Designing a nanobody against a HEPN domain-containing protein

The binder covers a mostly helical patch on a bacterial HEPN domain-containing protein, where charged side chains lie beside aromatic and aliphatic ones. All structures and binding changes here come from computer prediction, not from the lab.

Target sequence: MNRHERLKISQDYVNEAKELISFGVETHYIMNALYYSMFNAVLAVLDIDDFSGYTHDKIFEVFDEKLVKKKKFPEELFDSLKFARTFRHKCDDDSSCELVPEPTLDEVQSLYPKVIDFLSVSVQLSQ

Starting nanobody: QVQLVESGGGLVQPGGSLRLSCAASRSISSFISMGWYRQAPGKERESVASHFRDDIIGYADSVKGRFTISRDNAKNTVYLQMNSLKPEDTAVYYCTTGGYYNPDASWGQGTQVTVSS

A model of the two together, with the target as the first chain:
């Protein structure tokens, strides 16, 4: 999956998040869409075609080292990604998933404009 | 670009039913979401129903329990089953990929639904 396809998927996720908010669906669906918008934007900026050999945490470590620590990507926007990450279930296997808190409506609504900015910067860096 | 063609609109009495169809010019399995919006005269376009990824479905409060959205990927078609129709449901109904908040969404031409005695 090339960089352009990643950015398209990222945009589709953030637009889906807005639609989900408008329909008042469960907030974890909204947070998941916001997370995957930023995740695909990260893959686009790093120009990662196939990430199947890597964890999300490893990908974010690389992004931090190459972009955030080098002042090429705003730290506050990266904090938005890390915040969304905290709402993902962590499963060691099928039998040991941890429960995570449901995000509040205020949390997903305040995150939405930051994800828009995240994608905007990611598009600029991917040109 | 995908072309979307709505059909199944018409005139129906209150309490009646209609089934809208939206035929897509290419595979719909590649779209993250597909849905229905409507616009009554003098009103803003409003959400009706949307089928998102992972079988997440949203309905406007005004249609919950009366309308059902479904997809048939083999036929590249999205449906809106409308039961217990009310005069307030009178509008042009539009099919879309990605919805109102997606600037790249494709929209059909609309199909008129009129609920009147």
């Amino acid at each position: 999956m090339n960089r352009h396809e990643r950015l398209k998927i990222s945009q589709d996720y953030v637009n889906e998040a807005k639609e989900l908010i408008s329909f008042g669906v469960e907030t974890h669906y909204i947070m998941n869409a916001l997370y995957y918008s930023m995740f695909n934007a990260v893959l686009a900026v790093l120009d990662i075609d196939d990430f199947s050999g890597y964890t999300h945490d490893k990908i974010f470590e690389v992004f931090d080292e190459k972009l955030v620590k080098k002042k090429k990507f705003p730290e506050e926007l990266f904090d938005s990604l890390k915040f969304a990450r905290t709402f993902r279930h962590k499963c060691d296997d099928d039998s040991s998933c941890e429960l995570v808190p449901e995000p509040t409506l205020d949390e997903v609504q305040s995150l939405y404009p930051k994800v828009i900015d995240f994608l905007s910067v990611s598009v600029q860096l991917s040109q | 670009q995908v072309q979307l063609v709505e059909s199944g609109g018409g005139l129906v009495q209150p309490g009646g039913s209609l089934r809208l169809s939206c035929a897509a010019s290419r595979s719909i399995s590649s779209f993250i979401s597909m849905g229905w919006y409507r616009q009554a005269p003098g009103k803003e376009r409003e959400s009706v129903a949307s089928h998102f990824r992972d079988d997440i479905i949203g309905y406007a409060d005004s249609v919950k329990g009366r309308f059902t959205i479904s997809r048939d990927n083999a036929k590249n078609t999205v449906y809106l089953q409308m039961n217990s129709l009310k005069p307030e449901d009178t509008a042009v109904y539009y099919c879309t990929t990605g919805g109102y908040y997606n600037p790249d969404a494709s929209w059909g031409q609309g199909t008129q639904v009129t609920v009147s005695s």

Residues are numbered sequentially along each chain, not by an antibody scheme. Every swap is in the nanobody, and each design is compared with the parent sequence, the best one so far.

Is F52Y an upgrade for binding? F52, in CDR2, rests against the target's E16, E19, L20 and F23. No, it is predicted to be a large downgrade, with no convincing bound arrangement. Tyrosine adds only a hydroxyl, so this site may lack room for it or a partner to satisfy it.

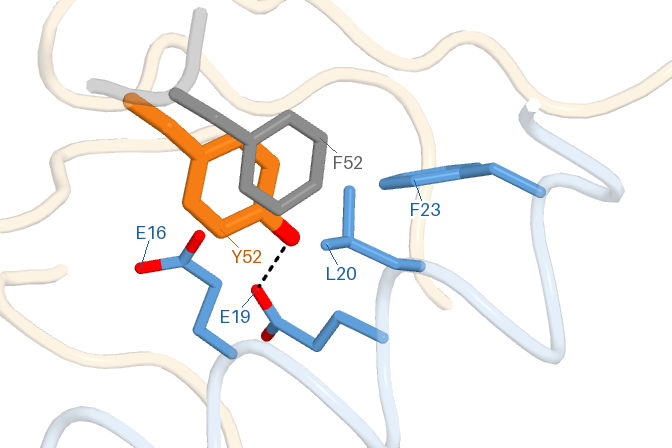
F52Y beside target E16, E19, L20 and F23, with the old side chain gray, the new one orange and the target's residues blue. Throughout, dashed lines are the polar contacts of just the one model drawn; the text follows the consensus of the predictions, so the two can differ.

Do I32L and Y59D together strengthen binding? I32, in CDR1, lies against target D12 and E16, while Y59, in CDR2, grazes target F23. No, predicted binding gets much weaker, and the nanobody finds no reliable position. Leucine's different branching or aspartate's charge could be responsible.

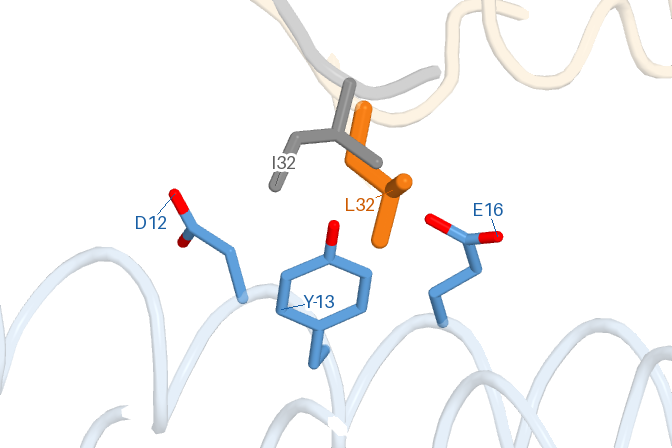
I32L, overlaid on the parent's pose, with target D12, Y13 and E16.

True or false: the design with G58Y and N102S binds less tightly than the parent sequence. G58, in CDR2, brushes target F23 and V25, and N102, in CDR3, leans on target N15. True, it is expected to bind far less tightly, and its placement is uncertain. A ring may not fit where glycine sits, though the serine could also contribute.

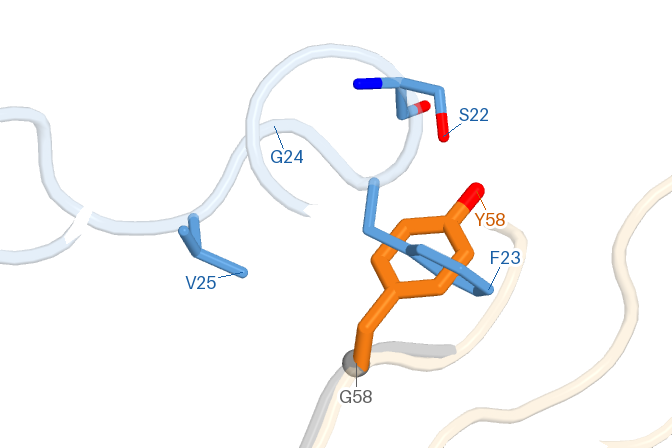
G58Y, overlaid on the parent's pose, with target S22, F23, G24 and V25.

Would I regret ordering R53M with G99N? R53, in CDR2, lies against target Y13 and forms a salt bridge with target E16, while G99, in CDR3, skims target E19. Probably, since modelled binding gets much worse. No dependable complex emerges. Methionine cannot keep the salt bridge, and asparagine may restrict the loop, but their effects cannot be separated.

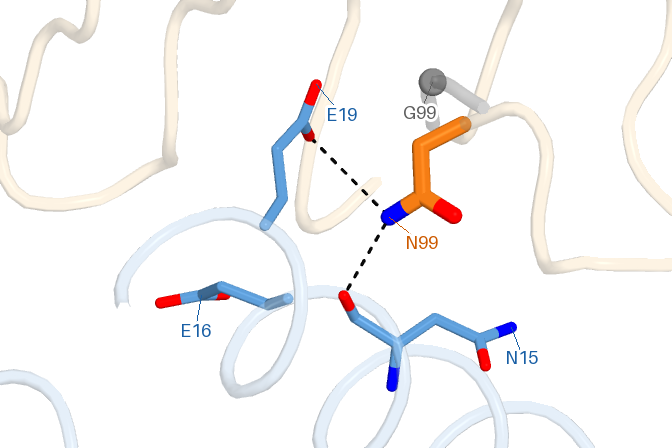
G99N with target N15, E16 and E19.

Will the target be bound less tightly after I32P and I56V? I32 meets target D12 and E16, and I56, in CDR2, meets target Y29. No, the prediction is tighter binding, and both swaps enter the parent sequence. V56 still reaches Y29, while P32 only grazes E16. The contacts do not explain the gain, although proline might steady CDR1.

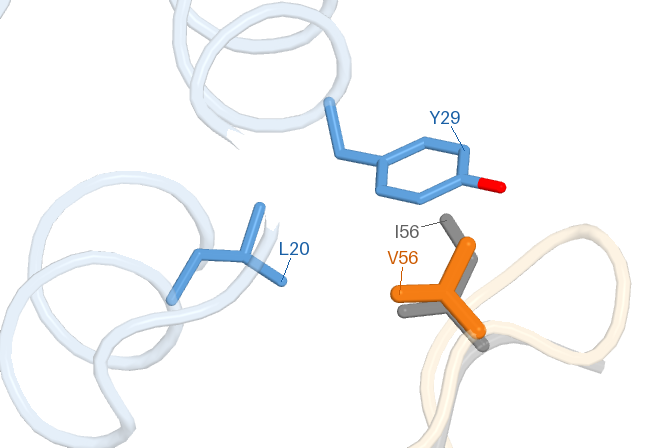
I56V with target L20 and Y29.

What do P32D and G99I do to target engagement? P32 lightly touches target E16, as G99 does target E19. Engagement is predicted to be much weaker, with no settled pose. Aspartate may be repelled by this acidic stretch, and isoleucine may crowd the glycine's place.

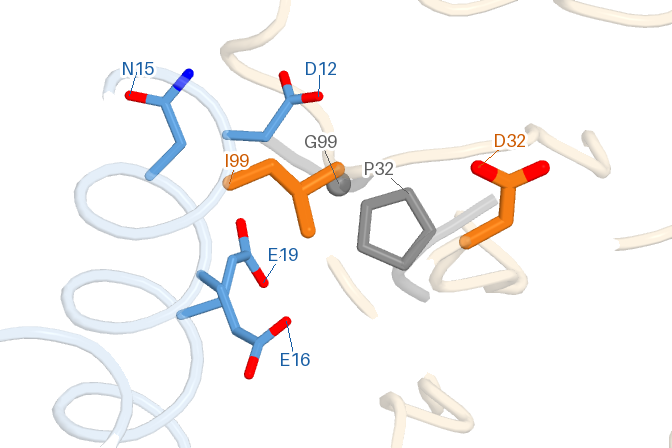
G99I and P32D with target D12, N15, E16 and E19.

Is R53S an upgrade over the parent sequence? R53 lies along target Y13 and E16 and pairs with the latter's charge. No, it is a predicted downgrade. S53 hydrogen-bonds to E16, including through the backbone, but the salt bridge and Y13 contact disappear. A short, neutral side chain apparently cannot replace arginine's reach and charge.

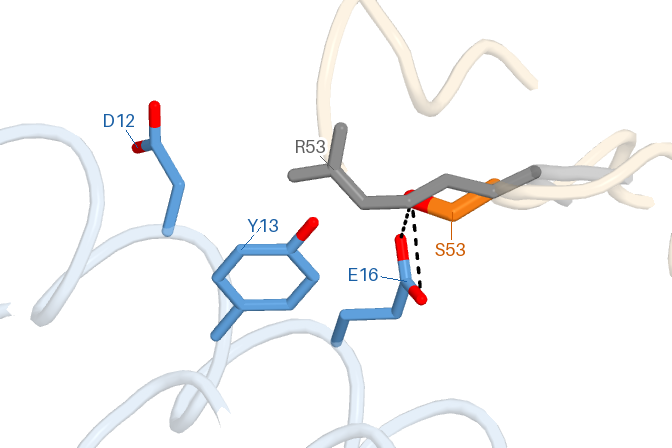
R53S with target D12, Y13 and E16.

Does combining Y59E with G98D strengthen binding? Y59 brushes target F23, and G98, in CDR3, brushes target E19. No, computed binding gets far weaker, leaving no trustworthy arrangement. Both swaps add negative charge near an acidic surface, a plausible cost that cannot be pinned on either alone.

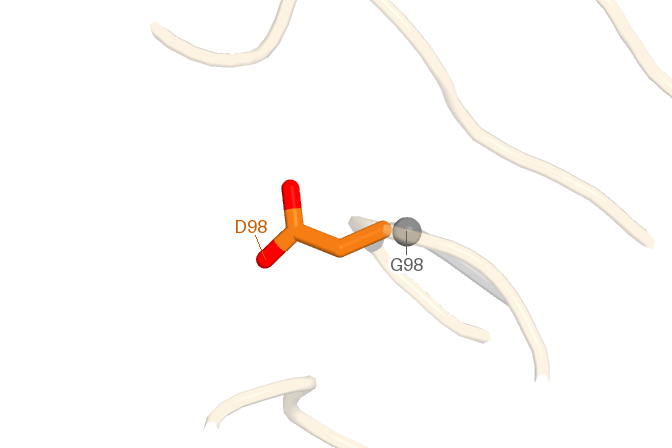
G98D, overlaid on the parent's pose, with no target residue close enough to draw.

True or false: G58S with N102R loosens binding. G58 lies at the edge of target F23 and V25, and N102 now only skims target N15. True, predicted binding is far looser, and the complex is poorly defined. Even serine may be too large at position 58, or arginine may fit badly despite the nearby acids.

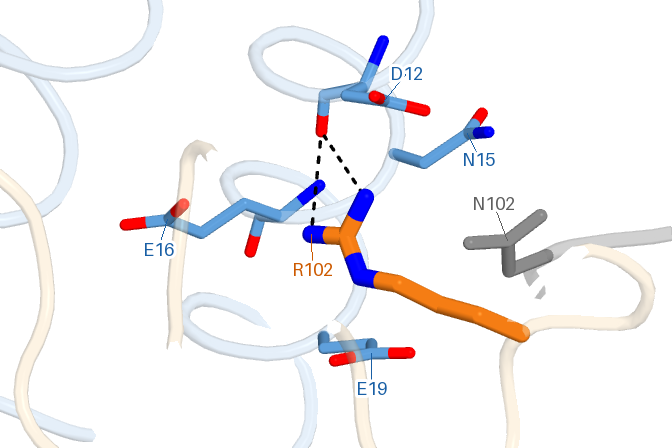
N102R with target D12, N15, E16 and E19.

Is Y100I a swap I would regret ordering? Y100, in CDR3, makes a backbone hydrogen bond to target E19. No, it improves predicted binding and joins the parent sequence. I100 holds no steady contact itself, but the nanobody's S33 and S50 gain hydrogen bonds to E19, and its Y101 meets target S22. Removing the ring may let neighboring residues settle closer.

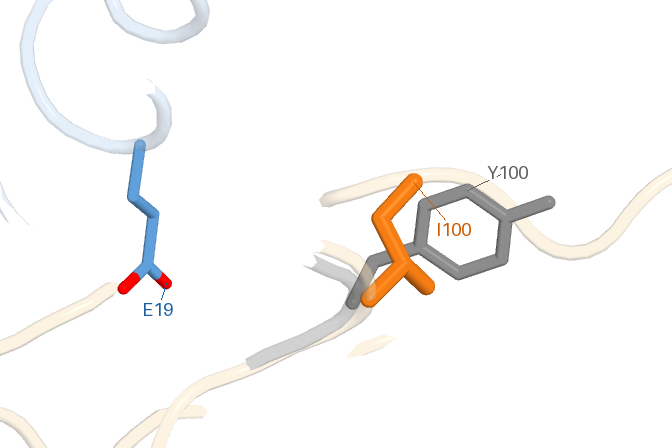
Y100I with target E19.

Will F31I and G98L leave the target less tightly bound? F31, in CDR1, has no lasting target contact, and G98 just reaches target E19. No, modelled binding is tighter, so both are carried forward.

Neither new side chain adds contacts. Elsewhere in the nanobody, Y101 gains a backbone hydrogen bond to target N15, N102 hydrogen-bonds to target D12, and D104 comes near the like charge of D12. The links from nanobody S33 to target E19 and from Y101 to target S22 are lost. This suggests that CDR3 shifts, though neither swap can take sole credit.

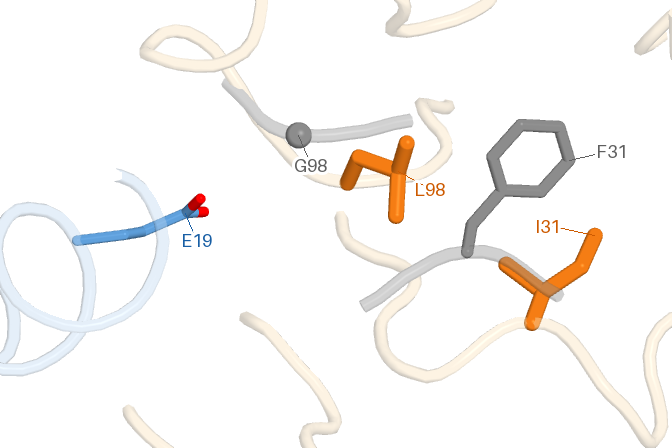
G98L and F31I with target E19.

What is the consequence of D104L for engagement? D104, in CDR3, rests against target K8 and forms a salt bridge with it, but also sits near target D12. The prediction is weaker engagement. L104 hardly reaches K8, so the salt bridge seems to be worth more than relief from the nearby like charge.

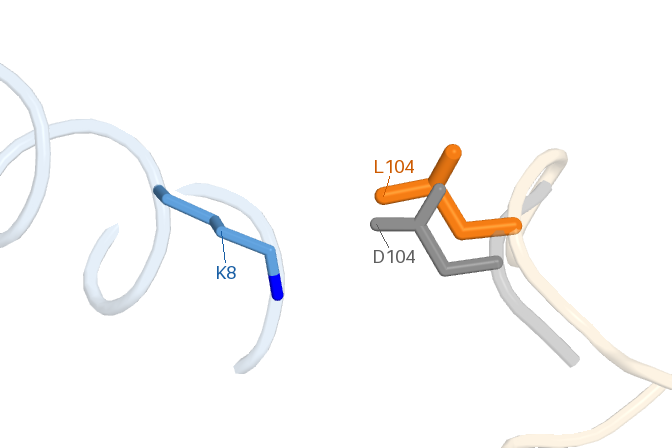
D104L with target K8.

Is G58I an upgrade? G58 still makes only glancing contact with target F23 and V25. No, it is computed to be a steep downgrade, with no credible pose. This swap stands alone and agrees with the designs carrying tyrosine or serine here, suggesting that the position needs glycine's small size or backbone freedom.

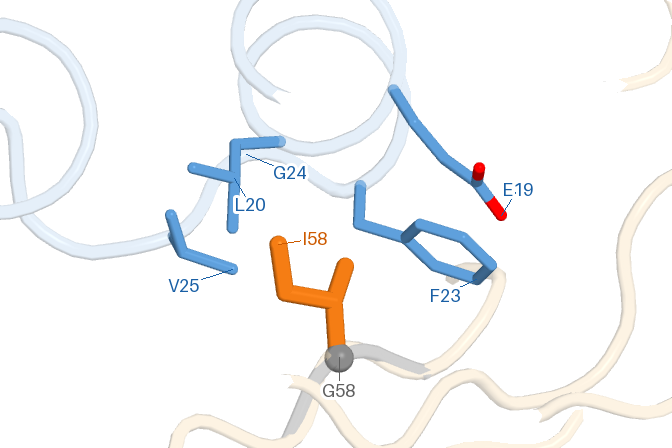
G58I, overlaid on the parent's pose, with target E19, L20, F23, G24 and V25.

Do F52R and I100R strengthen binding? F52 nestles among target E16, E19, L20 and F23, while I100 grazes E19. No, binding is expected to be much weaker, and no clear complex forms. Arginines might seem suited to the glutamates, but losing phenylalanine's nonpolar fit may outweigh any attraction. I100R could also contribute.

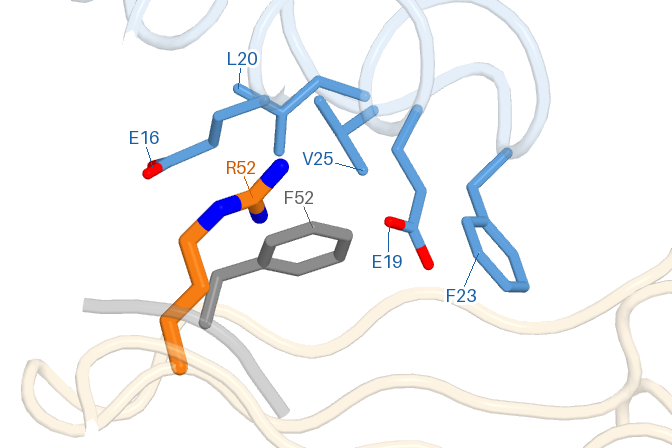
F52R, overlaid on the parent's pose, with target E16, E19, L20, F23 and V25.

True or false: R53L with Y59L binds less tightly than the parent sequence. R53 contacts target Y13 and forms its salt bridge with target E16, while Y59 skims target F23. True, predicted binding falls sharply. L53 has no steady target contact, L59 still skims F23, and nanobody S33 regains its hydrogen bond to target E19. Losing arginine is a likely cause, as with R53S, though Y59L may add to it.

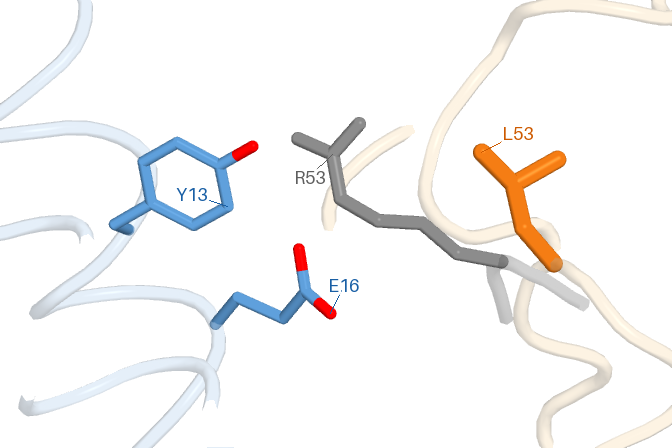
R53L with target Y13 and E16.

The best design carries F31I, I32P, I56V, G98L and Y100I. Its predicted binding is far better than the starting nanobody's, with moderate confidence in the modelled interface.

Final nanobody: QVQLVESGGGLVQPGGSLRLSCAASRSISSIPSMGWYRQAPGKERESVASHFRDDVIGYADSVKGRFTISRDNAKNTVYLQMNSLKPEDTAVYYCTTLGIYNPDASWGQGTQVTVSS

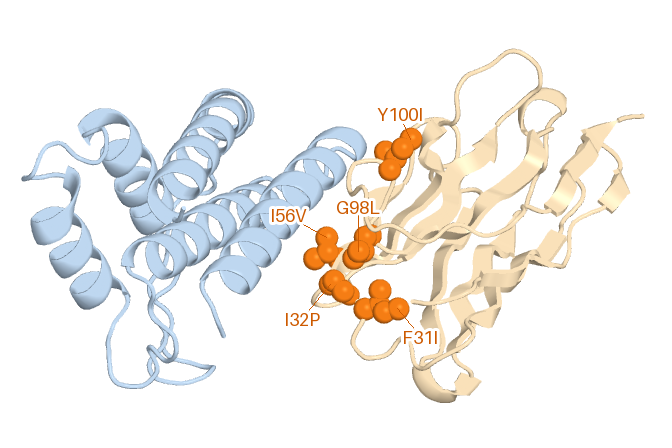
The final complex, with the target pale blue, the binder pale orange and side chains that differ from the start as orange spheres.

For this target, the predictions favor phenylalanine at nanobody position 52, against target L20, F23 and the neighboring glutamates. They also favor matched charges, with nanobody R53 at target E16 and nanobody D104 at target K8. In the final model, the nanobody's small S47 and S50 flank target F23, its V56 meets target V25 and Y29, and its Y37 hydrogen-bonds to target E19. In CDR3, Y101 covers target K18 and E19 and bonds through its backbone to target N15, while N102 bonds to target D12.

The predictions favor keeping glycine at nanobody position 58 and choosing isoleucine over tyrosine at 100. They argue against even an added hydroxyl at 52 and against giving up either salt bridge. Replacing nanobody G99 or Y59, or adding acids at 32 or 98, also looks risky, though that evidence comes only from paired swaps.